Client: A tryptophan, the only one in the site, marks the surface I want to bind on the molybdopterin synthase sulfur carrier subunit. My starting point is a helical minibinder.

Target: MKVLYFAWLRQKIGMSEESIDLPAHVSDVAGLLDWLSDRGPEFADALTHRQVIRVAVNQEHVTFDAPIKAGDEIALFPPVTGG

Starting binder: SPEIRERLVKRLEALLERARREGDENAIKALEIILNDDELWDDFMERMVDKSGYSFETKNEIANALGFMAYMIKRKGYDTDSLEDLIFEYFAEQ

In silico complex, binder last:
Amino acid sequence: MKVLYFAWLRQKIGMSEESIDLPAHVSDVAGLLDWLSDRGPEFADALTHRQVIRVAVNQEHVTFDAPIKAGDEIALFPPVTGG
Amino acid sequence: SPEIRERLVKRLEALLERARREGDENAIKALEIILNDDELWDDFMERMVDKSGYSFETKNEIANALGFMAYMIKRKGYDTDSLEDLIFEYFAEQ
């Protein structure tokens, strides 16, 4: 699975994209965000307000209950911080 | 939806003016590609409007829609880091 981090998510996490081995128990976007948040402090900090994170799966805008599978590409977009 | 495109183009033109004032060459290049690619706009409208029913009402929604256009050109091989930063900085100031 490939994960892309846009704008200040990229800056906080320190990478624009990575490949991960999707854990077998992670089946939707919400589960992926939980798993990413648990990886370390930079991920937890970047994803603090996850309910306003916007997500694309294979270049399609989706909700947090969208199913995901190995081989998918996930893009994460932050909220506007000054708003 | 030509109304949605017109609204987003006005925002992209404002971003382009800012990129030019700041001398941000990578953001200028990315913005000019977006503004001039009709096939990109057709694909964007299909994905965001027809398939997902995306709302363009709030500044967060508009900024994320423009961020998605940056993503689309990133997958065509363009460097979008400067444009991404510019979009979110611009809307944070609004």
């Amino acid at each position: 699975m490939k994960v892309l981090y846009f704008a200040w998510l990229r800056q906080k996490i320190g990478m624009s994209e990575e490949s991960i081995d999707l854990p077998a128990h992670v089946s939707d976007v919400a589960g992926l965000l939980d798993w990413l948040s648990d990886r370390g402090p930079e991920f937890a900090d970047a994803l603090t307000h996850r309910q306003v994170i916007r997500v694309a799966v294979n270049q399609e805008h989706v909700t947090f209950d969208a199913p995901i599978k190995a081989g998918d590409e996930i893009a994460l977009f932050p909220p506007v911080t000054g708003g | 939806s030509p109304e949605i495109r017109e609204r987003l183009v006005k925002r992209l033109e404002a971003l382009l003016e800012r990129a030019r004032r700041e001398g941000d060459e990578n953001a200028i290049k990315a913005l000019e590609i977006i503004l001039n690619d009709d096939e990109l706009w057709d694909d964007f409208m299909e994905r965001m409007v027809d398939k997902s029913g995306y709302s363009f009402e709030t500044k967060n929604e508009i900024a994320n829609a423009l961020g998605f256009m940056a993503y689309m050109i990133k997958r065509k091989g363009y460097d979008t880091d400067s444009l991404e930063d510019l979009i979110f900085e611009y809307f944070a100031e609004q």

Consultant: That is the target's W8, on a helix beside R10 and Q11; the site also takes in strands and loops. Every structure I describe, and every rise, fall or absence of change in binding, is a computed estimate rather than a measurement. Each mutant is compared with the parent sequence, meaning the best design so far.

Client: Binder D81, in helix 5, packs against target R10, with a salt bridge and a backbone hydrogen bond. Where is D81S predicted to rank?

Consultant: Far below the parent sequence. Serine hardly reaches R10, and the binder also loses some packing on target F6, A7 and Q59. The lost salt bridge may not be the cause, since the interface shifts elsewhere too.

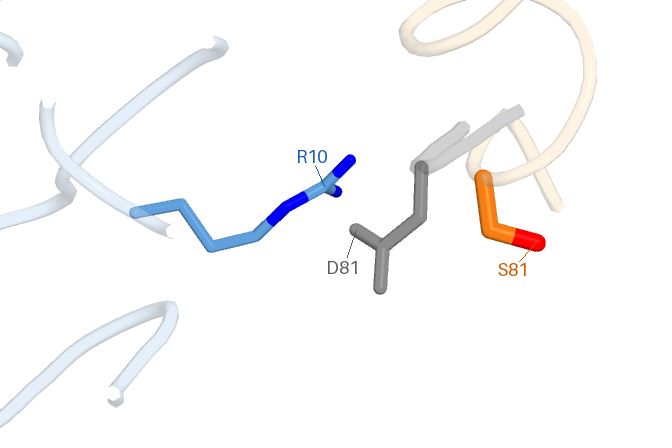
D81S near target R10, with the old side chain gray, the new one orange and target residues blue. These views use one predicted model apiece and draw its polar contacts as dashes; some don't hold up in repeat predictions, and the text doesn't count them.

Client: Binder G67, in helix 4, only grazes target F6 and F77. Assume G67Y is introduced. Is binding predicted to drop?

Consultant: No, it is predicted to rise. The tyrosine packs on target A7, F77 and P78, probably filling a hydrophobic space that glycine leaves empty, although binder F68 and F88 give up some packing. G67Y joins the parent sequence.

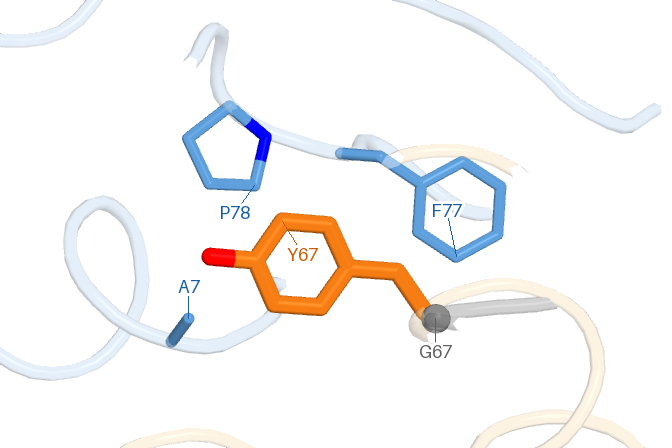
G67Y with target A7, F77 and P78.

Client: Binder S52, in helix 3, rests against target H61. Before I order S52H, is it expected to hurt binding?

Consultant: Yes, predicted binding suffers badly. Histidine makes only glancing contact with target E60 and H61, and binder R47 loses its hold on the target's Q59 to H61 loop. The larger ring may not fit where serine does.

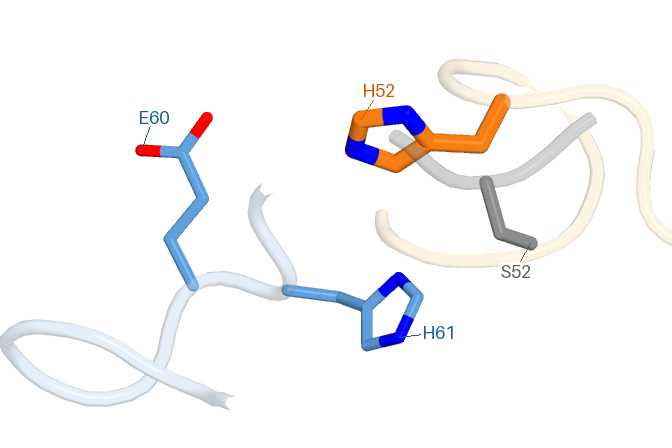
S52H with target E60 and H61.

Client: Binder E84, in helix 5, packs on target F6 and A7, hydrogen-bonds to the A7 backbone and forms a salt bridge with R10. Is predicted binding gained or reduced with E84D?

Consultant: Reduced. Aspartate keeps those interactions, so the local contacts don't explain it. Elsewhere, binder R47 lets go of its target loop while binder N60 gains contacts with target P79 and T81. Perhaps the shorter side chain reaches its partners only by shifting the binder.

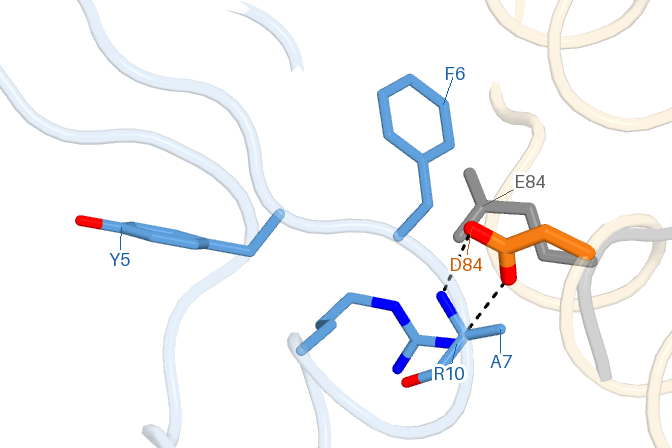
E84D with target Y5, F6, A7 and R10.

Client: Binder R47, in helix 3, packs on target Q59 and E60, and its backbone hydrogen-bonds to that of H61. What does R47I do to the modelled strength of the complex?

Consultant: It weakens it greatly. Isoleucine just brushes Q59, and binder K51, S52 and Y54 all lose their packing on target H61. A shorter, nonpolar side chain seems a poor match for this polar loop.

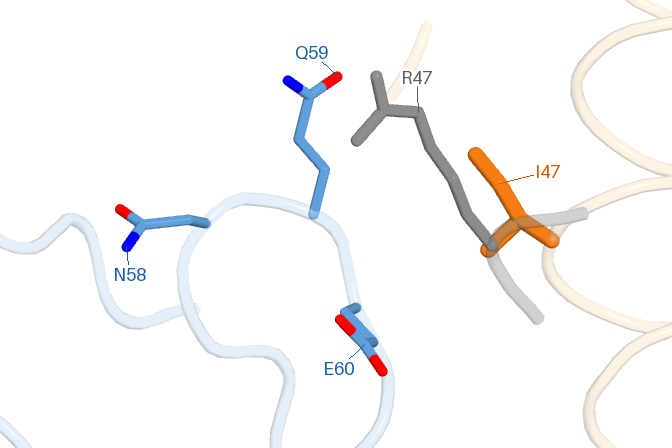
R47I with target N58, Q59 and E60.

Client: Binder A70, in helix 4, lies at the edge of contact with target F6. Is A70R predicted to impair binding?

Consultant: Yes, severely. The mutant has no reliable bound arrangement, so I can't describe new contacts. A long, charged side chain may be hard to accommodate beside that aromatic ring.

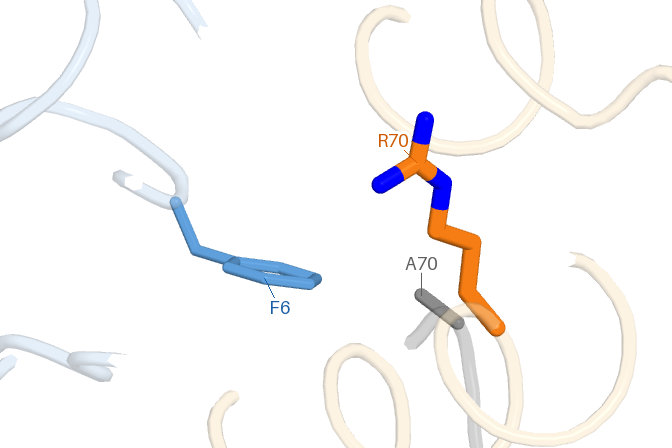
A70R with target F6.

Client: Binder Y67 packs on target A7, F77 and P78. How should Y67F rank in predicted binding?

Consultant: About level with the parent sequence, which keeps its tyrosine. Phenylalanine covers the same residues and adds target V80, though helix 3 loses some contacts. The ring appears to matter more than the hydroxyl.

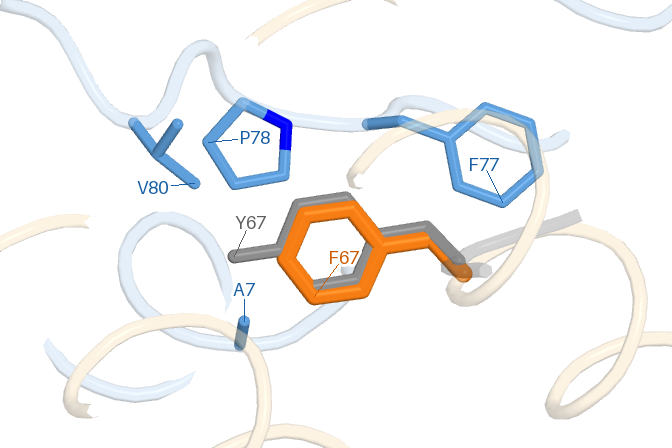
Y67F with target A7, F77, P78 and V80.

Client: Assume Y67R replaces that ring against target A7, F77 and P78. Is binding predicted to drop?

Consultant: Yes, steeply, and no dependable placement on the target emerges. Arginine offers bulk, but it would probably bury a charge in a patch suited to either aromatic ring.

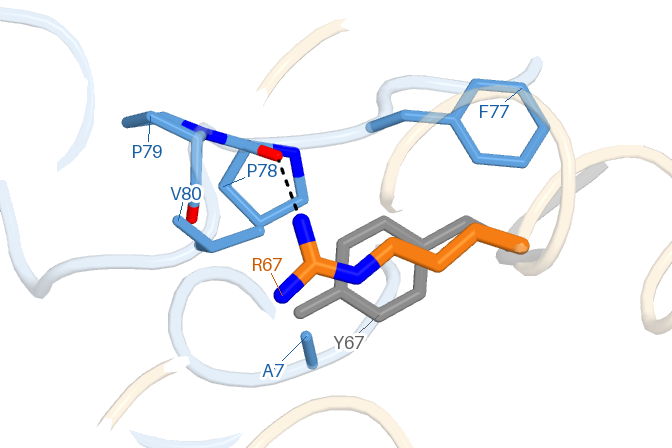
Y67R with target A7, F77, P78, P79 and V80.

Client: Binder E84 sits against target F6 and A7 and pairs with R10. Before I order E84K, should I expect it to hurt binding?

Consultant: Yes, predicted binding suffers greatly, and how this mutant would dock is uncertain. The likely problem is a positive charge facing R10, in place of a carboxylate that also accepts a hydrogen bond from the A7 backbone.

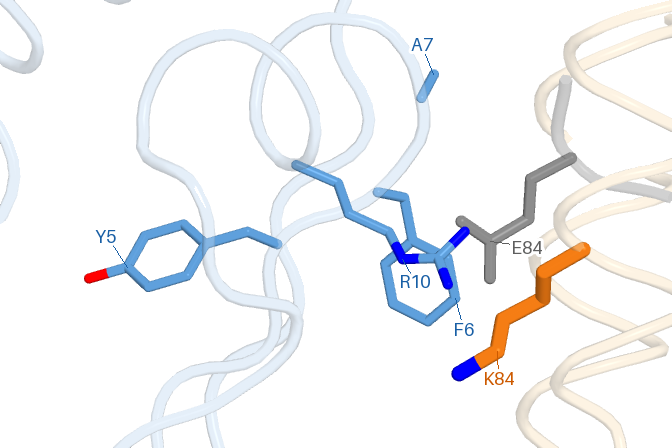
E84K with target Y5, F6, A7 and R10.

Client: Binder K51, in helix 3, packs on target H61. Is modelled binding gained or reduced with K51T?

Consultant: Reduced. Threonine touches target E60 instead of H61, and binder R47 loses its own packing on E60. Lysine's reach, and perhaps its charge near that glutamate, seem to suit the loop better.

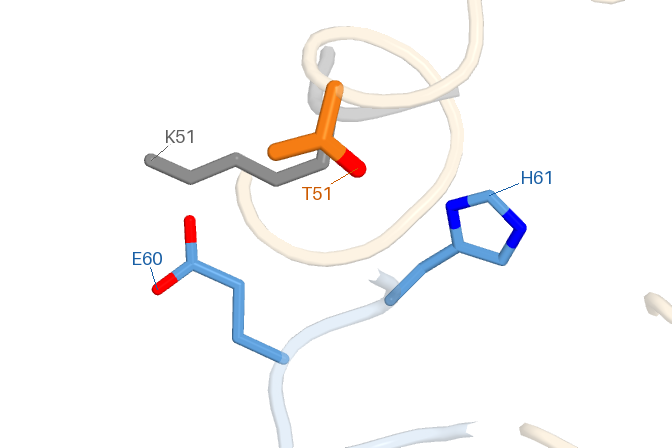
K51T with target E60 and H61.

Client: Binder E6, in helix 1, has no lasting contact with the target. What does E6K do to the predicted strength of the complex?

Consultant: It strengthens it, so E6K enters the parent sequence alongside G67Y. Lysine makes no lasting contact either, and binder N60 loses its packing on target V80. The contacts don't explain this gain; an effect on overall charge or on the binder's fold is only a guess.

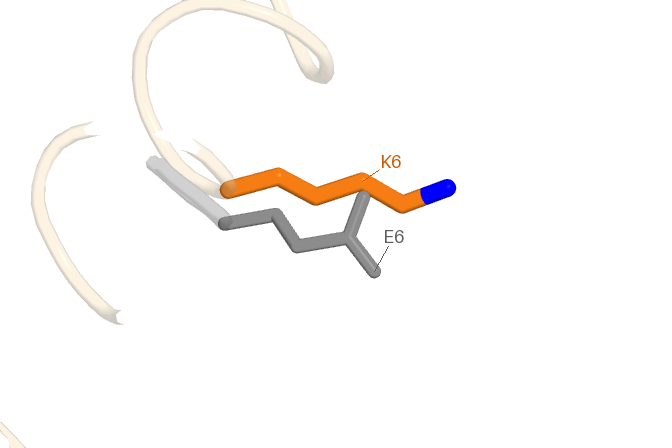
E6K, with no target residue close enough to be drawn.

Client: Binder R47 now packs on target Q59 and keeps its backbone hydrogen bond to H61. Does R47L impair predicted binding?

Consultant: Yes, heavily. Leucine preserves the backbone bond but loses the packing on Q59, and binder F68 comes away from target E60. Since isoleucine also fares badly, arginine's long, polar side chain probably contributes something the backbone bond cannot supply alone.

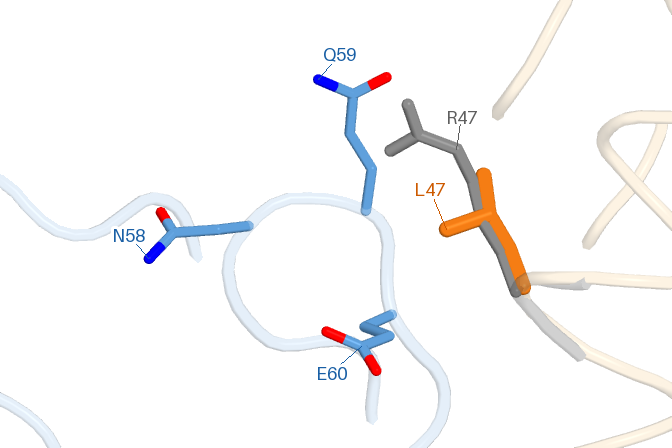
R47L with target N58, Q59 and E60.

Client: Binder N64, in helix 4, packs on target R54. Where do the predictions rank N64Y?

Consultant: Above the parent sequence, and it is carried forward with G67Y and E6K. Tyrosine packs on target R54, H61 and F77, and hydrogen-bonds to H61 and the V55 backbone. A ring with a polar tip plausibly suits this mixed surface, outweighing the packing that binder Y54 and Y71 lose.

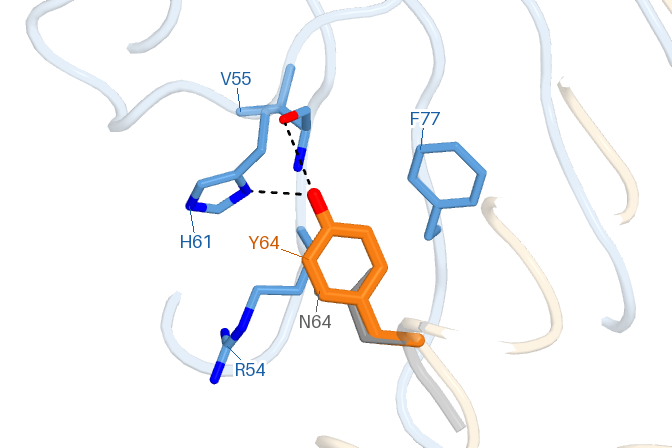
N64Y with target R54, V55, H61 and F77.

Client: In this parent sequence, binder E84 still engages target F6, A7 and R10. Assume E84K is introduced here. Is binding predicted to drop?

Consultant: Yes, though less sharply than before. Lysine keeps only the packing on F6, losing the salt bridge and the hydrogen bond. Binder Y64 also loses its bond to target V55, and binder Y67 slips off target P78 and V80. The improved parent may cushion the charge reversal, but glutamate remains preferred.

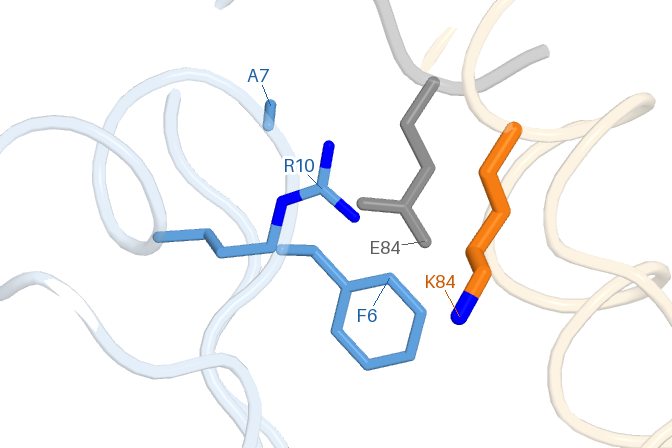
E84K with target F6, A7 and R10.

Client: Binder D81 still has its packing, salt bridge and backbone hydrogen bond with target R10. Before I order D81T, is it predicted to hurt?

Consultant: No, it is essentially neutral in the predictions, and D81 stays. Threonine scarcely touches R10, so those interactions look dispensable here, perhaps because binder E84 and D85 also pair with that arginine. Serine's large loss comes in a different parent sequence, and its cause remains unclear.

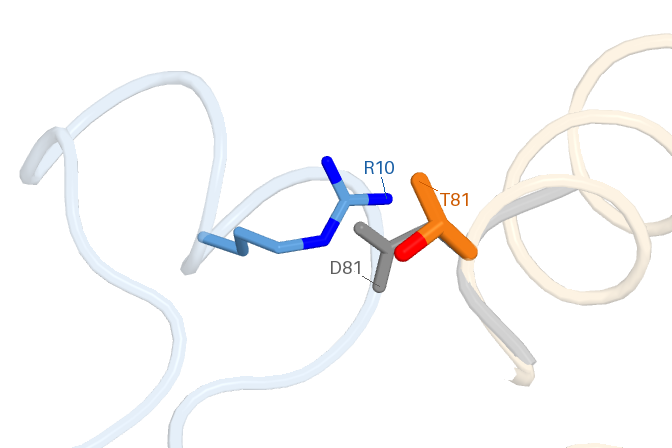
D81T with target R10.

Client: And with D81W replacing that same partner of target R10, is predicted binding gained or reduced?

Consultant: Neither; it is about unchanged, and the mutation is not kept. Tryptophan packs on target R10 and S16 without the salt bridge. The position seems to have room for bulk without rewarding it.

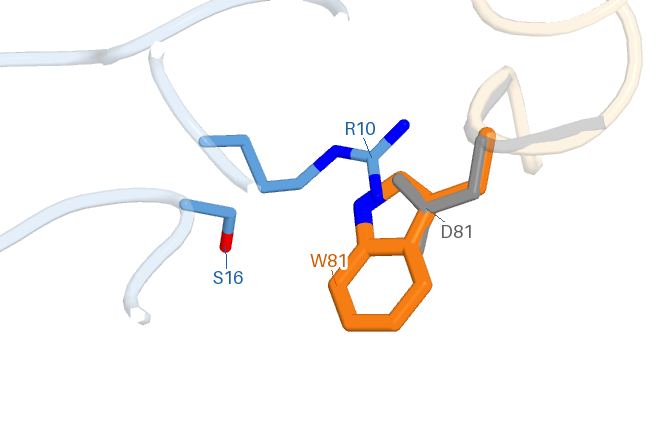
D81W with target R10 and S16.

Client: Binder Y71, in helix 4, packs on target L4, F6, Q59, E73, A75 and F77, and hydrogen-bonds to E73. What does Y71Q do to the computed strength of the complex?

Consultant: It weakens it drastically, leaving no trustworthy model of the bound state. Glutamine can form hydrogen bonds, but presumably cannot replace a broad ring lying across the target's largely hydrophobic strand surface.

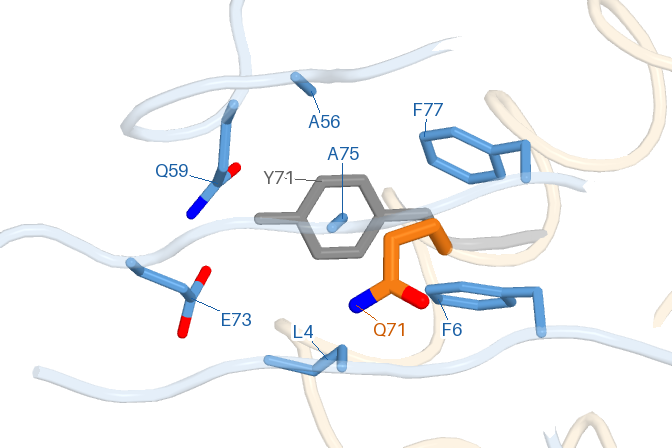
Y71Q, laid onto the parent sequence's pose, with target L4, F6, A56, Q59, E73, A75 and F77.

Client: Binder F88, in helix 5, packs on target W8 and V80. Is F88S predicted to impair binding?

Consultant: No, predicted binding is left about intact, and F88 stays. Serine only skims target A7 and V80, which suggests that the ring's packing there adds little. W8 is conspicuous, but covering it does not appear necessary.

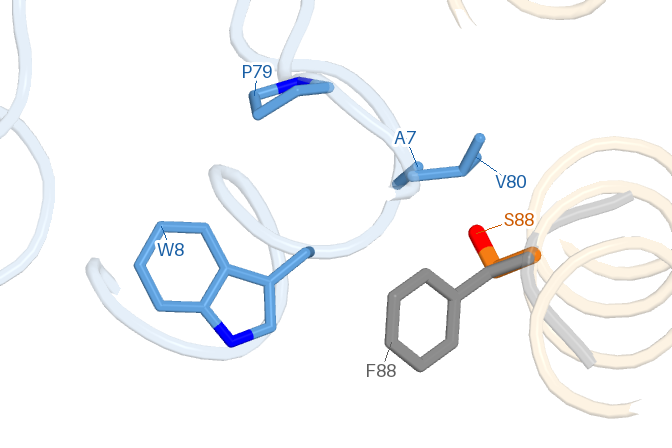
F88S with target A7, W8, P79 and V80.

Client: Which design comes out best overall?

Consultant: The one carrying E6K, N64Y and G67Y. It is predicted to bind far better than the starting design, and its interface is modelled with confidence.

Final binder: SPEIRKRLVKRLEALLERARREGDENAIKALEIILNDDELWDDFMERMVDKSGYSFETKNEIAYALYFMAYMIKRKGYDTDSLEDLIFEYFAEQ

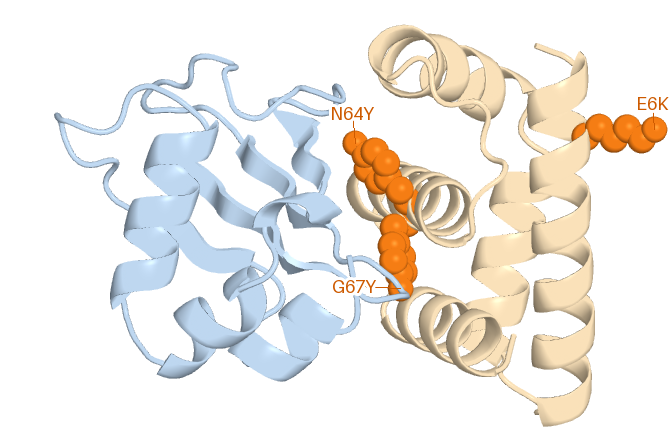
The final complex, with the target pale blue, the binder pale orange and the side chains that differ from the start as orange spheres.

Client: So what does this target want from a binder?

Consultant: The predictions favor an aromatic face on binder helix 4. Y71 covers the target strands around L4, F6 and F77, tyrosine or phenylalanine at binder position 67 fills the space by target A7, F77 and P78, and Y64 combines packing with hydrogen bonds to target V55 and H61.

On one flank, they favor binder R47 and K51, long and basic, with a small S52, against the target's Q59 to H61 loop. On the other, they favor glutamate at binder position 84, facing target A7 and R10. Binder positions 81 and 88 look more forgiving in the final design, despite the earlier loss with D81S, and binder K6 is favored for no evident reason.

The changes they disfavor in the binder are arginine at 67 or 70, glutamine in place of the ring at 71, aliphatic replacements at 47, threonine at 51, histidine at 52, and shortening the acid or reversing its charge at 84.